# Swapping side chains on a minibinder for a Bacillus DUF4352 domain

A tyrosine in an acidic loop marks this site on a DUF4352 domain-containing protein from Bacillus. More aromatic and acidic side chains lie on neighboring loops and strands, facing a helical minibinder of 79 residues. All structures and binding outcomes here are computed, and none has been tested by experiment.

Target sequence: MLYQNPPLIEVNQEQDHNGYKMIVKKIEIADKETLVYFTAKNDATAAFNFYDFNSKLIVNGQQLEYQDNYEAKYPKIPQGMMPGVTSDAVLTFPKLPIEQGELQLILEGSSENYDITLEPFNYKIKF

Starting binder: SLLDEIYALADKFPDEKVQAEGRFLVRKAEKASGLEQFDLMMEALKYLFIQAEGSISLQKQVYSLIKKDFREYKEFKAQ

Predicted complex (target, then binder):
Amino acid sequence: MLYQNPPLIEVNQEQDHNGYKMIVKKIEIADKETLVYFTAKNDATAAFNFYDFNSKLIVNGQQLEYQDNYEAKYPKIPQGMMPGVTSDAVLTFPKLPIEQGELQLILEGSSENYDITLEPFNYKIKF
Amino acid sequence: SLLDEIYALADKFPDEKVQAEGRFLVRKAEKASGLEQFDLMMEALKYLFIQAEGSISLQKQVYSLIKKDFREYKEFKAQ
């Protein structure tokens, strides 16, 4: 067996909304799924809630459905992530077709400070 | 009301301890007003959100109420 290395898209893009930082590191196209590796950093003053189930991956005008893969035990952003905390996490989506193009990733979270409304973290990624 | 909706959502959780704690937090918020009431509603929603781990259905329902809570806060502040 001499083949297999899954295609890997290096991303390394950061979005910063009000001190809540979301860094998309890379996207792995595995045999049956797409894995999004990212880091959340809370450099604000209130806790952060990440809504993984609302994450969107859009390619060729079609949205891939977020997959809930609890049995795989991929790291998750903790609920109520406190100021000063950095956490790595992985999101799972259905497998991307291997094509040139652009994908859009949309991540959503909120501040526990009512006076802060966070825009979605939006990434455009060419591959 | 949003407090009634949070109370009803707490009763949908399978764990009786979660139901009881959710109801307690809602009743605590019911006794407050103004900004304090919003802080206590967020405490209730945050608790339920943590307890909804492992259930996308419950997570989405809590999320929907969190969004409604932020909208009501903005309306309250605009007065």
């Amino acid at each position: 067996m001499l083949y297999q290395n899954p295609p890997l898209i290096e991303v390394n893009q950061e979005q910063d909304h009000n001190g809540y930082k979301m860094i998309v590191k890379k996207i792995e196209i595995a045999d049956k799924e797409t894995l999004v590796y990212f880091t959340a950093k809370n450099d604000a003053t209130a806790a952060f809630n990440f809504y993984d189930f609302n994450s969107k991956l859009i390619v060729n005008g079609q949205q891939l459905e977020y997959q809930d893969n609890y049995e795989a035990k991929y790291p998750k952003i903790p609920q109520g992530m406190m100021p000063g905390v950095t956490s790595d996490a992985v999101l799972t989506f259905p497998k991307l077709p291997i094509e040139q193009g652009e994908l859009q990733l949309i991540l959503e979270g909120s501040s526990e400070n009512y006076d802060i409304t966070l825009e979605p973290f939006n990434y455009k990624i060419k591959f | 009301s949003l407090l009634d909706e949070i109370y009803a959502l707490a009763d949908k959780f399978p764990d009786e301890k979660v139901q009881a704690e959710g109801r307690f937090l809602v009743r605590k918020a019911e006794k407050a007003s103004g900004l304090e009431q919003f802080d206590l509603m967020m405490e209730a929603l945050k608790y339920l959100f943590i307890q909804a781990e492992g259930s996308i259905s419950l997570q989405k329902q809590v999320y929907s109420l969190i969004k409604k809570d932020f909208r009501e806060y903005k309306e309250f502040k605009a007065q």

Each trial swaps binder residues in the parent sequence, the best design so far, and is compared with it. Swaps are dropped unless the variant becomes the new parent.

## Trial 1: Ile50 to Leu, Gly54 to Ser, Ile56 to Glu

Ile50, on helix 3, rests against target Gln79, and loop residue Gly54 grazes target Tyr70. Ile56, on helix 4, lies against target Phe53, Tyr66 and Asp68. Predicted binding with these swaps worsens sharply.

No reliable pose emerges. Glu56 would put a negative charge beside target Asp68, a plausible but unisolated cause.

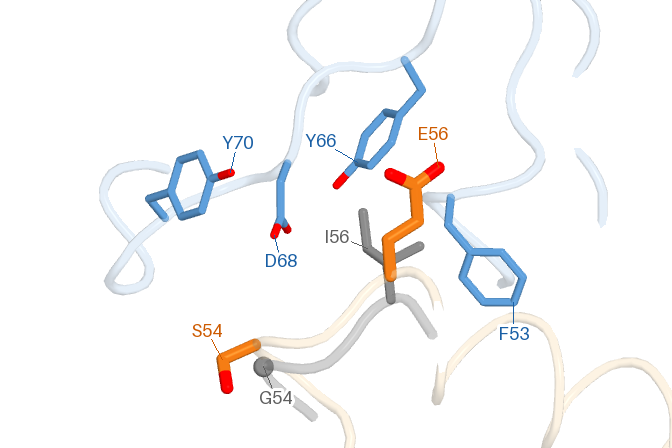
Ile56 to Glu and Gly54 to Ser near target Phe53, Tyr66, Asp68 and Tyr70, with old side chains gray, new ones orange and target residues blue. In every panel, a dashed line is a polar contact in that particular model; the text goes by what most predictions agree on, which may be fewer bonds.

## Trial 2: Tyr63 to Phe, Asp69 to Glu

On helix 4, Tyr63 sits against target Tyr51, Phe53 and Asn54 and hydrogen-bonds to Glu108, while Asp69 hydrogen-bonds to target Tyr114. For this variant, the modelled interface binds far worse.

Its placement is uncertain. Both swaps look conservative, but Phe lacks the hydroxyl that pairs with Glu108, and the longer Glu may overshoot Tyr114.

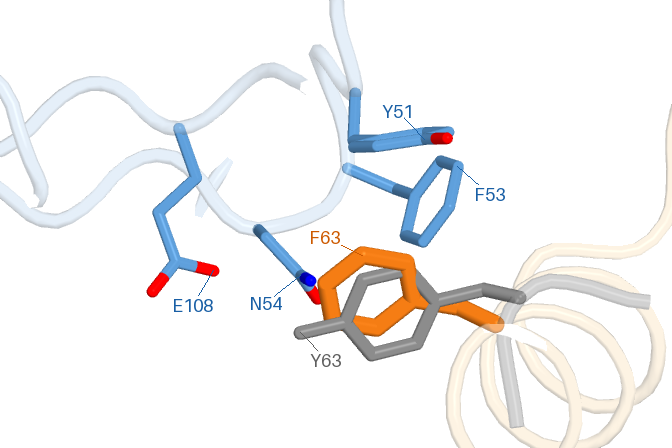
Tyr63 to Phe beside target Tyr51, Phe53, Asn54 and Glu108.

## Trial 3: Phe38 to Leu, Gln59 to Lys

Phe38, on helix 3, meets target Tyr114 through side-chain packing and a backbone hydrogen bond. Gln59, on helix 4, leans on target Phe53. If these swaps are applied, binding is expected to go down steeply.

Lys59 gains salt bridges to target Asp52 and Asp68, but Leu38 keeps only the backbone bond. Binder Ile56 leaves Phe53, and binder Glu53 comes close to Asp68. Lost packing and charge repulsion may outweigh the new bridges.

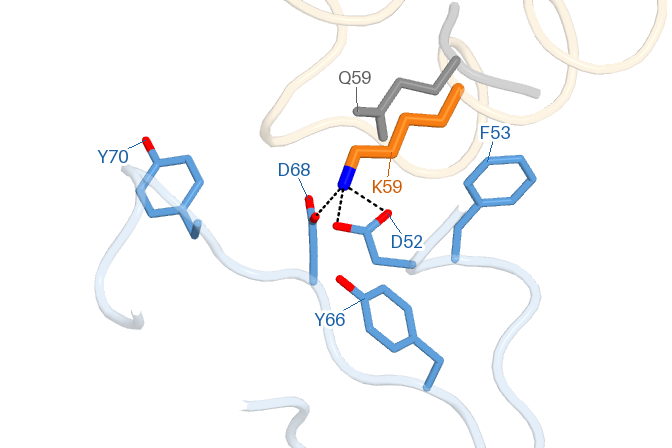
Gln59 to Lys with target Asp52, Phe53, Tyr66, Asp68 and Tyr70.

## Trial 4: Phe49 to Gln, Ile50 to Tyr

Phe49, on helix 3, contacts target Tyr51, Phe53 and Gln79, and Ile50 also touches Gln79. Introducing these swaps raises the binder's predicted affinity, and the variant becomes the parent sequence.

Both new residues hydrogen-bond to Gln79 through their backbones, and Tyr50 also lies against it. A better fit to this polar residue may compensate for the lost phenylalanine packing.

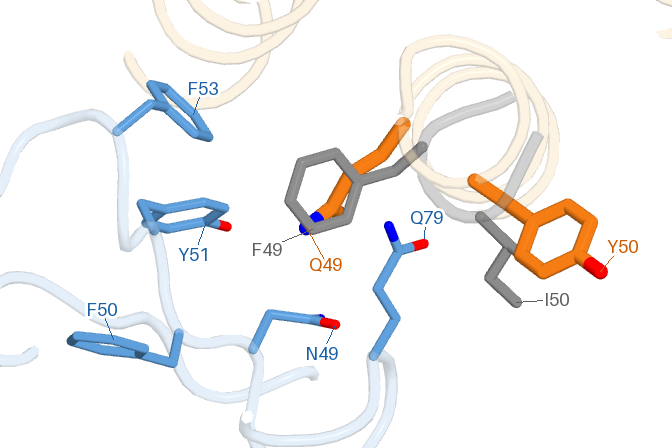
Phe49 to Gln and Ile50 to Tyr near target Asn49, Phe50, Tyr51, Phe53 and Gln79.

## Trial 5: Tyr50 to Trp, Tyr63 to Arg

Tyr50 holds target Gln79, while Tyr63 links the target's Tyr51, Phe53 and Asn54 to Glu108. Modelled binding with this pair worsens greatly.

The complex has no dependable pose. The bulky Trp could crowd Gln79, but the two swaps cannot be judged separately here.

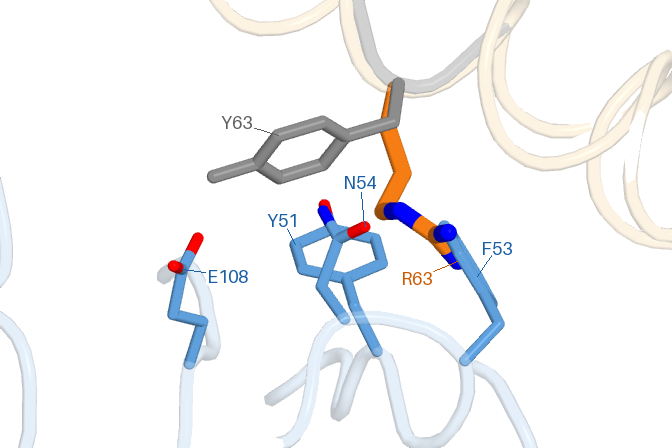
Tyr63 to Arg, laid onto the earlier design's pose, with target Tyr51, Phe53, Asn54 and Glu108.

## Trial 6: Phe38 to Lys, Tyr63 to Lys, Phe70 to Leu

Phe38 and helix 4's Phe70 both press on target Tyr114, and Tyr63 bonds to target Glu108. This variant's interface is predicted to bind much worse.

Again the binder finds no clear position. Removing rings at both aromatic patches may cost too much packing at once.

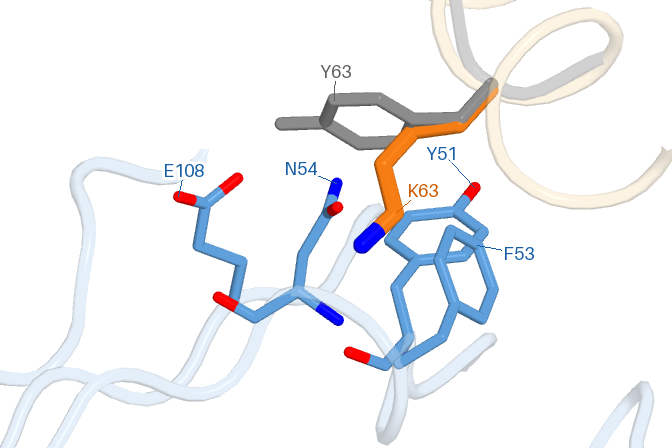
Tyr63 to Lys, overlaid on the earlier design's pose, with target Tyr51, Phe53, Asn54 and Glu108.

## Trial 7: Met42 to Gly, Asp69 to Tyr

Met42, on helix 3, packs against target Tyr114, to which Asp69 hydrogen-bonds. With these swaps applied, computed binding goes down sharply.

Gly42 hardly reaches the ring, Tyr69 touches it without a hydrogen bond, and binder Phe38 loses hold of it. The tyrosine probably needs closer support, and glycine may also loosen the helix.

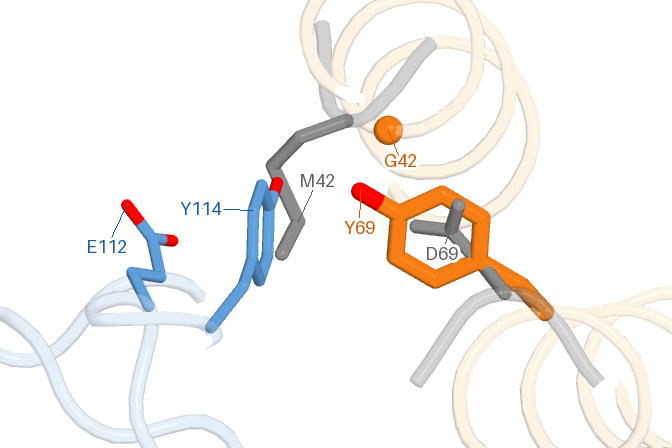
Asp69 to Tyr and Met42 to Gly beside target Glu112 and Tyr114.

## Trial 8: Asp39 to Glu, Tyr73 to Val

Asp39, on helix 3, only brushes target Tyr114. Tyr73, on helix 4, covers target Tyr114 and Asp115 and hydrogen-bonds to the latter. Introducing these swaps lowers predicted affinity.

Glu39 stays peripheral, and Val73 touches only Tyr114, where binder Leu35 replaces Phe38 in the packing. Losing Asp115 is the likely cost.

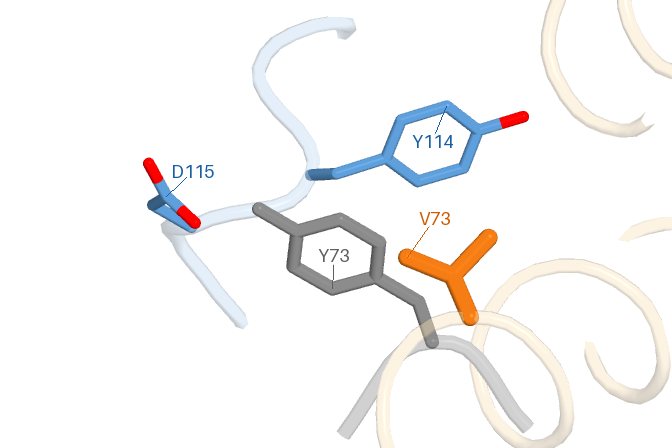
Tyr73 to Val next to target Tyr114 and Asp115.

## Trial 9: Gln59 to Trp, Ile66 to Met

Gln59 rests on target Phe53, and Ile66, also on helix 4, skims target Tyr51. Predicted binding with these swaps worsens severely.

No trustworthy pose remains to explain why, though tryptophan may be too large for the space beside Phe53.

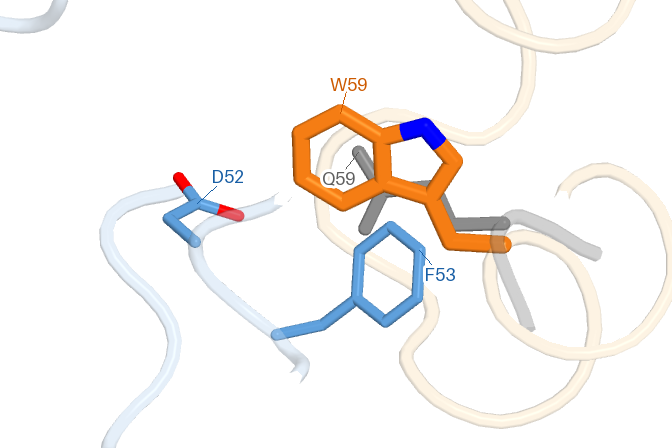
Gln59 to Trp near target Asp52 and Phe53.

## Trial 10: Asp69 to Ala, Phe70 to Lys, Tyr73 to Leu

All three residues contact target Tyr114, with Asp69 hydrogen-bonding to it and Tyr73 to target Asp115. For this variant, the computed interface binds far worse.

Lys70 reaches the backbone of target Ser111 and Ile116, but Ala69 makes no lasting contact, Leu73 scarcely touches the loop, and binder Phe38 lets go. The new bonds apparently cannot replace the old grip.

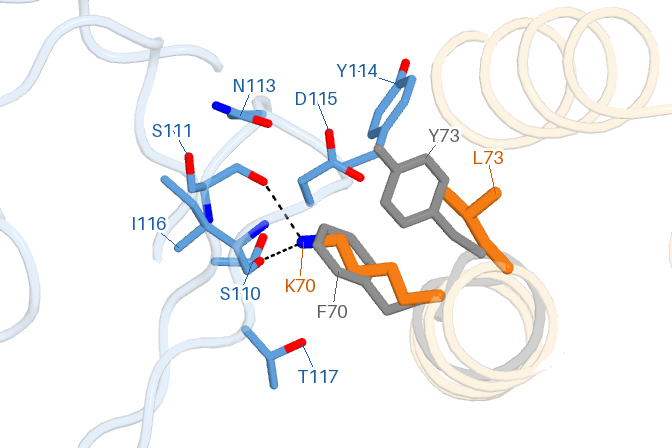
Phe70 to Lys and Tyr73 to Leu along target Ser110, Ser111 and Asn113 through Thr117.

## Trial 11: Met42 to Lys, Ile56 to Lys, Gln59 to Met

Met42 lies on target Tyr114. Ile56 and Gln59 share target Phe53, and Ile56 also meets Tyr66 and Asp68. If these swaps are made, binding is expected to drop a long way.

The pose is unresolved. As in trial 1, a charge replaces Ile56, hinting that this spot prefers a hydrophobic side chain.

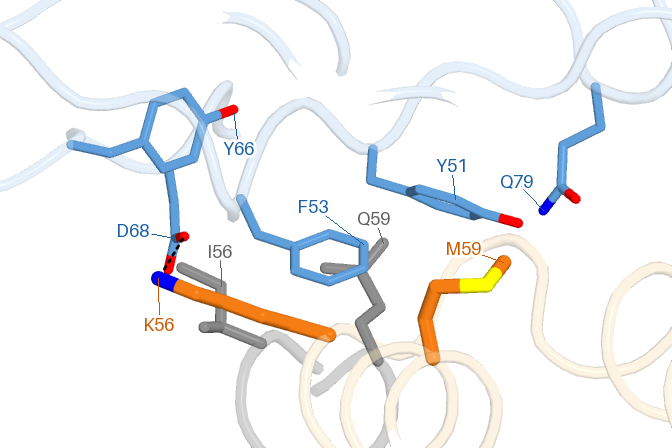
Ile56 to Lys and Gln59 to Met with target Tyr51, Phe53, Tyr66, Asp68 and Gln79.

## Trial 12: Tyr50 to Glu, Lys74 to Gln

Tyr50 packs and bonds with target Gln79, while Lys74, on helix 4, now just grazes target Thr117. Introducing these swaps lowers modelled affinity.

Gln74 gains a hydrogen bond to the backbone of target Tyr114, but Glu50 nearly loses Gln79, which seems to matter more.

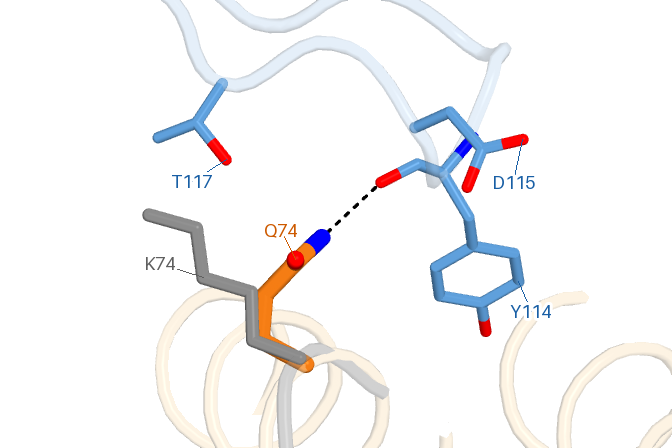
Lys74 to Gln near target Tyr114, Asp115 and Thr117.

## Trial 13: Met42 to Lys, Asp69 to Asn, Phe70 to Gln

All three residues pack around target Tyr114, and Asp69 also hydrogen-bonds to it. Predicted binding with these swaps improves, making this the new parent sequence.

The replacements keep those contacts, although binder Phe38 disengages. Lys42 adds a hydrogen bond to the backbone of target Glu112, and Gln70 to that of Ile116. Long polar side chains can cover a ring while bonding at their tips, and the more positive net charge may suit this acidic loop. No single swap can be credited.

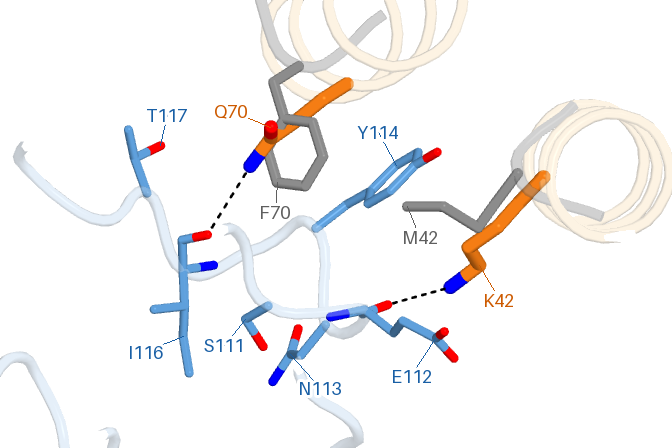
Phe70 to Gln and Met42 to Lys around target Ser111, Glu112, Asn113, Tyr114, Ile116 and Thr117.

## Trial 14: Tyr63 to Lys, Gln70 to Lys

Tyr63 packs on target Tyr51 and Phe53 and bonds to Glu108. Gln70 touches target Tyr114 and bonds to Ile116's backbone. This variant's interface is predicted to bind far worse.

Lys63 keeps the aromatic contacts and forms a salt bridge with Glu108, while Lys70 adds a bond to target Ser111's backbone. Binder Lys46 and Gln49 lose target Gln79, but the contacts do not fully explain so large a drop.

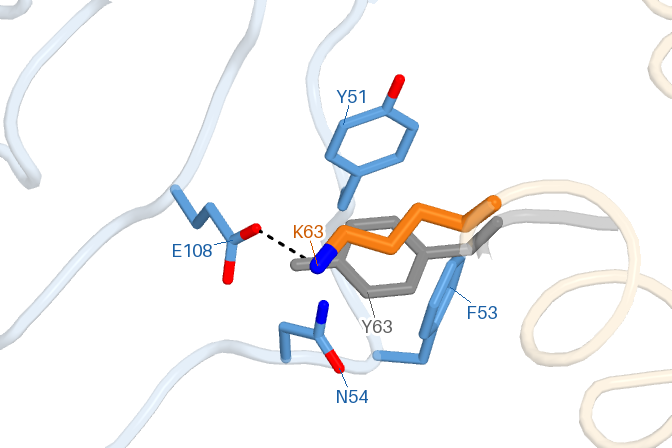
Tyr63 to Lys facing target Tyr51, Phe53, Asn54 and Glu108.

## Trial 15: Gln49 to Thr, Lys77 to Tyr

Gln49 now lies against target Gln79, and Lys77, on helix 4, forms a salt bridge with target Asp115. With these swaps applied, computed binding goes down markedly.

Thr49 still touches Gln79, but Tyr77 barely reaches Asp115. The lost charge pair may contribute, as may threonine's poorer fit in a helix.

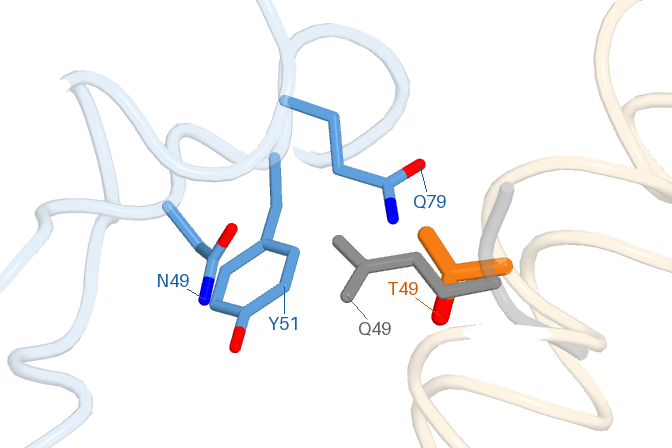
Gln49 to Thr near target Asn49, Tyr51 and Gln79.

## Trial 16: Tyr63 to Arg, Lys74 to Leu

Tyr63 spans target Tyr51, Phe53 and Glu108. In this parent, Lys74 touches target Asp115 and hydrogen-bonds to Thr117. Introducing these swaps raises predicted affinity, and the variant becomes the parent sequence.

Arg63 keeps the aromatic packing and forms a salt bridge with Glu108, while Leu74 makes only glancing contact. Binder Gln49 gains a bond to target Asn49, and binder Ile56 regains Phe53. Arginine's flat, charged tip may suit rings beside an acid better than lysine does. Its showing in trial 5 suggests that accompanying residues matter too.

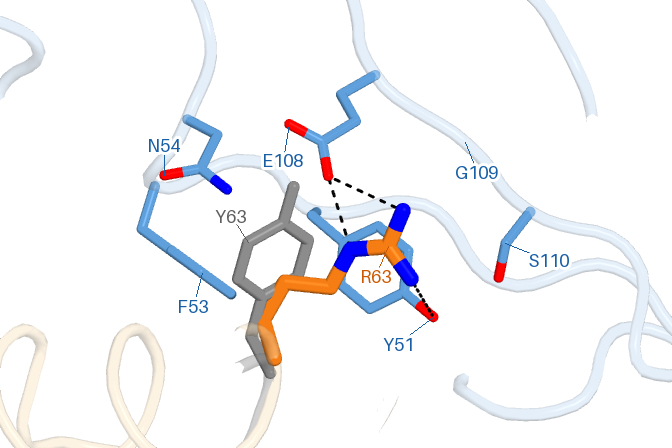
Tyr63 to Arg with target Tyr51, Phe53, Asn54, Glu108, Gly109 and Ser110.

## Trial 17: Arg63 to Thr, Tyr73 to Met

Arg63 pairs with target Glu108 while resting on Tyr51 and Phe53, and Tyr73 bonds to target Asp115 while resting on Tyr114. Modelled binding with these swaps worsens greatly.

Both replacements keep the aromatic contacts but lose their acidic partners, and binder Lys46 and Gln49 release target Gln79. Packing alone appears insufficient.

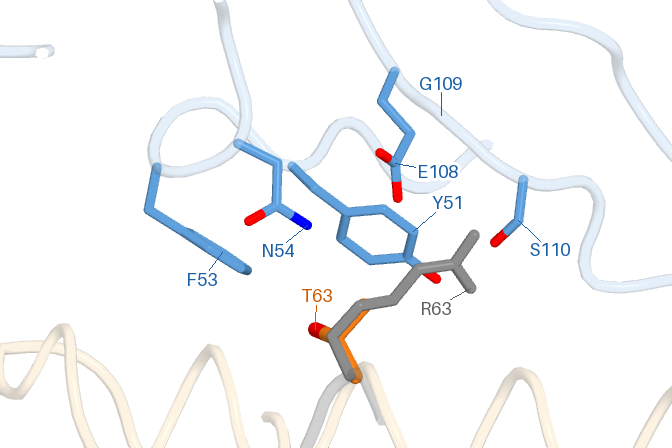
Arg63 to Thr with target Tyr51, Phe53, Asn54, Glu108, Gly109 and Ser110.

## Trial 18: Lys67 to Ile, Lys77 to Gln

These helix 4 lysines form salt bridges, Lys67 with target Glu108 and Lys77 with target Asp115. For this variant, the predicted interface binds worse.

Neither neutral replacement keeps a stable contact, which suggests that charge pairing helps here.

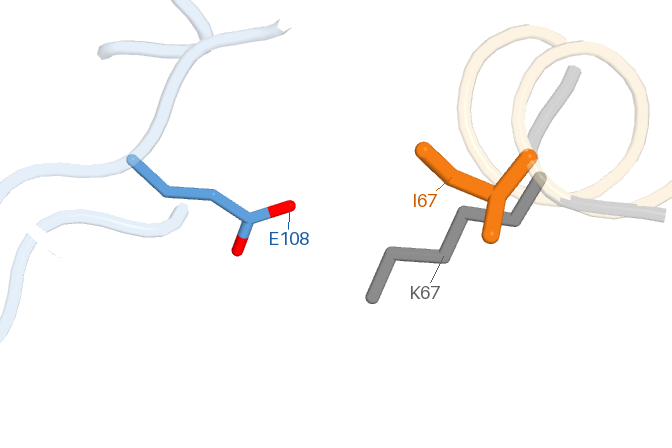
Lys67 to Ile near target Glu108.

## Trial 19: Lys31 to Gln, Tyr50 to Phe

Lys31, on helix 2, has no regular target contact, and Tyr50 now holds target Gln79 only through its backbone. If these swaps are applied, binding is expected to stay about flat, so the parent stands.

Gln31 remains uninvolved and Phe50 keeps the backbone bond, so the tyrosine's hydroxyl seems dispensable.

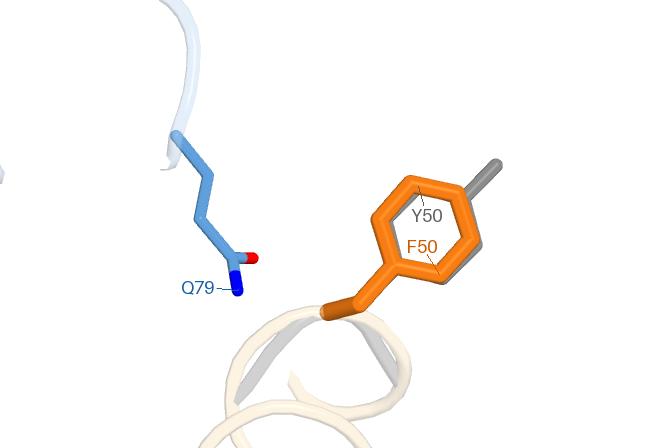
Tyr50 to Phe beside target Gln79.

## What this target wants from a binder

The best design comes from trial 16 and carries Met42 to Lys, Phe49 to Gln, Ile50 to Tyr, Tyr63 to Arg, Asp69 to Asn, Phe70 to Gln and Lys74 to Leu. Its interface is confidently modelled, and it is predicted to bind far better than the starting binder.

Final binder: SLLDEIYALADKFPDEKVQAEGRFLVRKAEKASGLEQFDLMKEALKYLQYQAEGSISLQKQVRSLIKKNQREYLEFKAQ

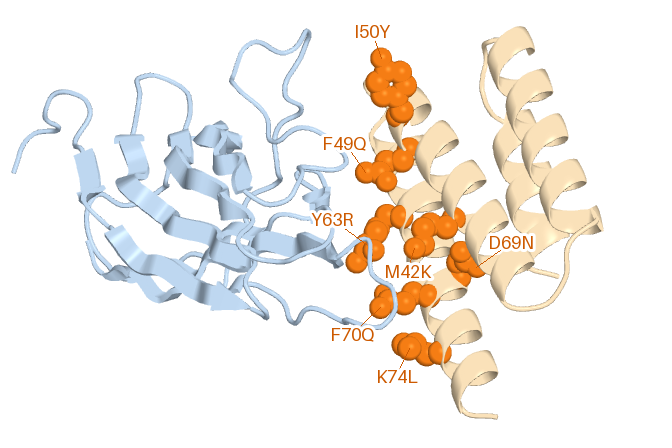
The final complex, with the target pale blue, the binder pale orange and side chains that differ from the start as orange spheres.

Every trial combines swaps, so preferences at single positions are inferences. Around target Tyr114, the predictions favor side chains that both pack and hydrogen-bond: binder Lys42, Asn69, Gln70 and Tyr73. At the target's Phe53 patch, they favor hydrophobic Ile56, Gln59 and, in this background, Arg63. Near target Gln79, they favor Gln49 and a Tyr or Phe at position 50.

The target's acids appear to want positive partners, with binder Lys46 at Glu112, Arg63 and Lys67 at Glu108, and Lys77 at Asp115. Extra charge is no guarantee, since variants with lysine at binder position 56, 59, 63 or 70 all fare far worse. The predictions also argue against an acid at 50 or 56, tryptophan at 50 or 59, very small residues at 42 or 69, and giving up Tyr73's bond to Asp115.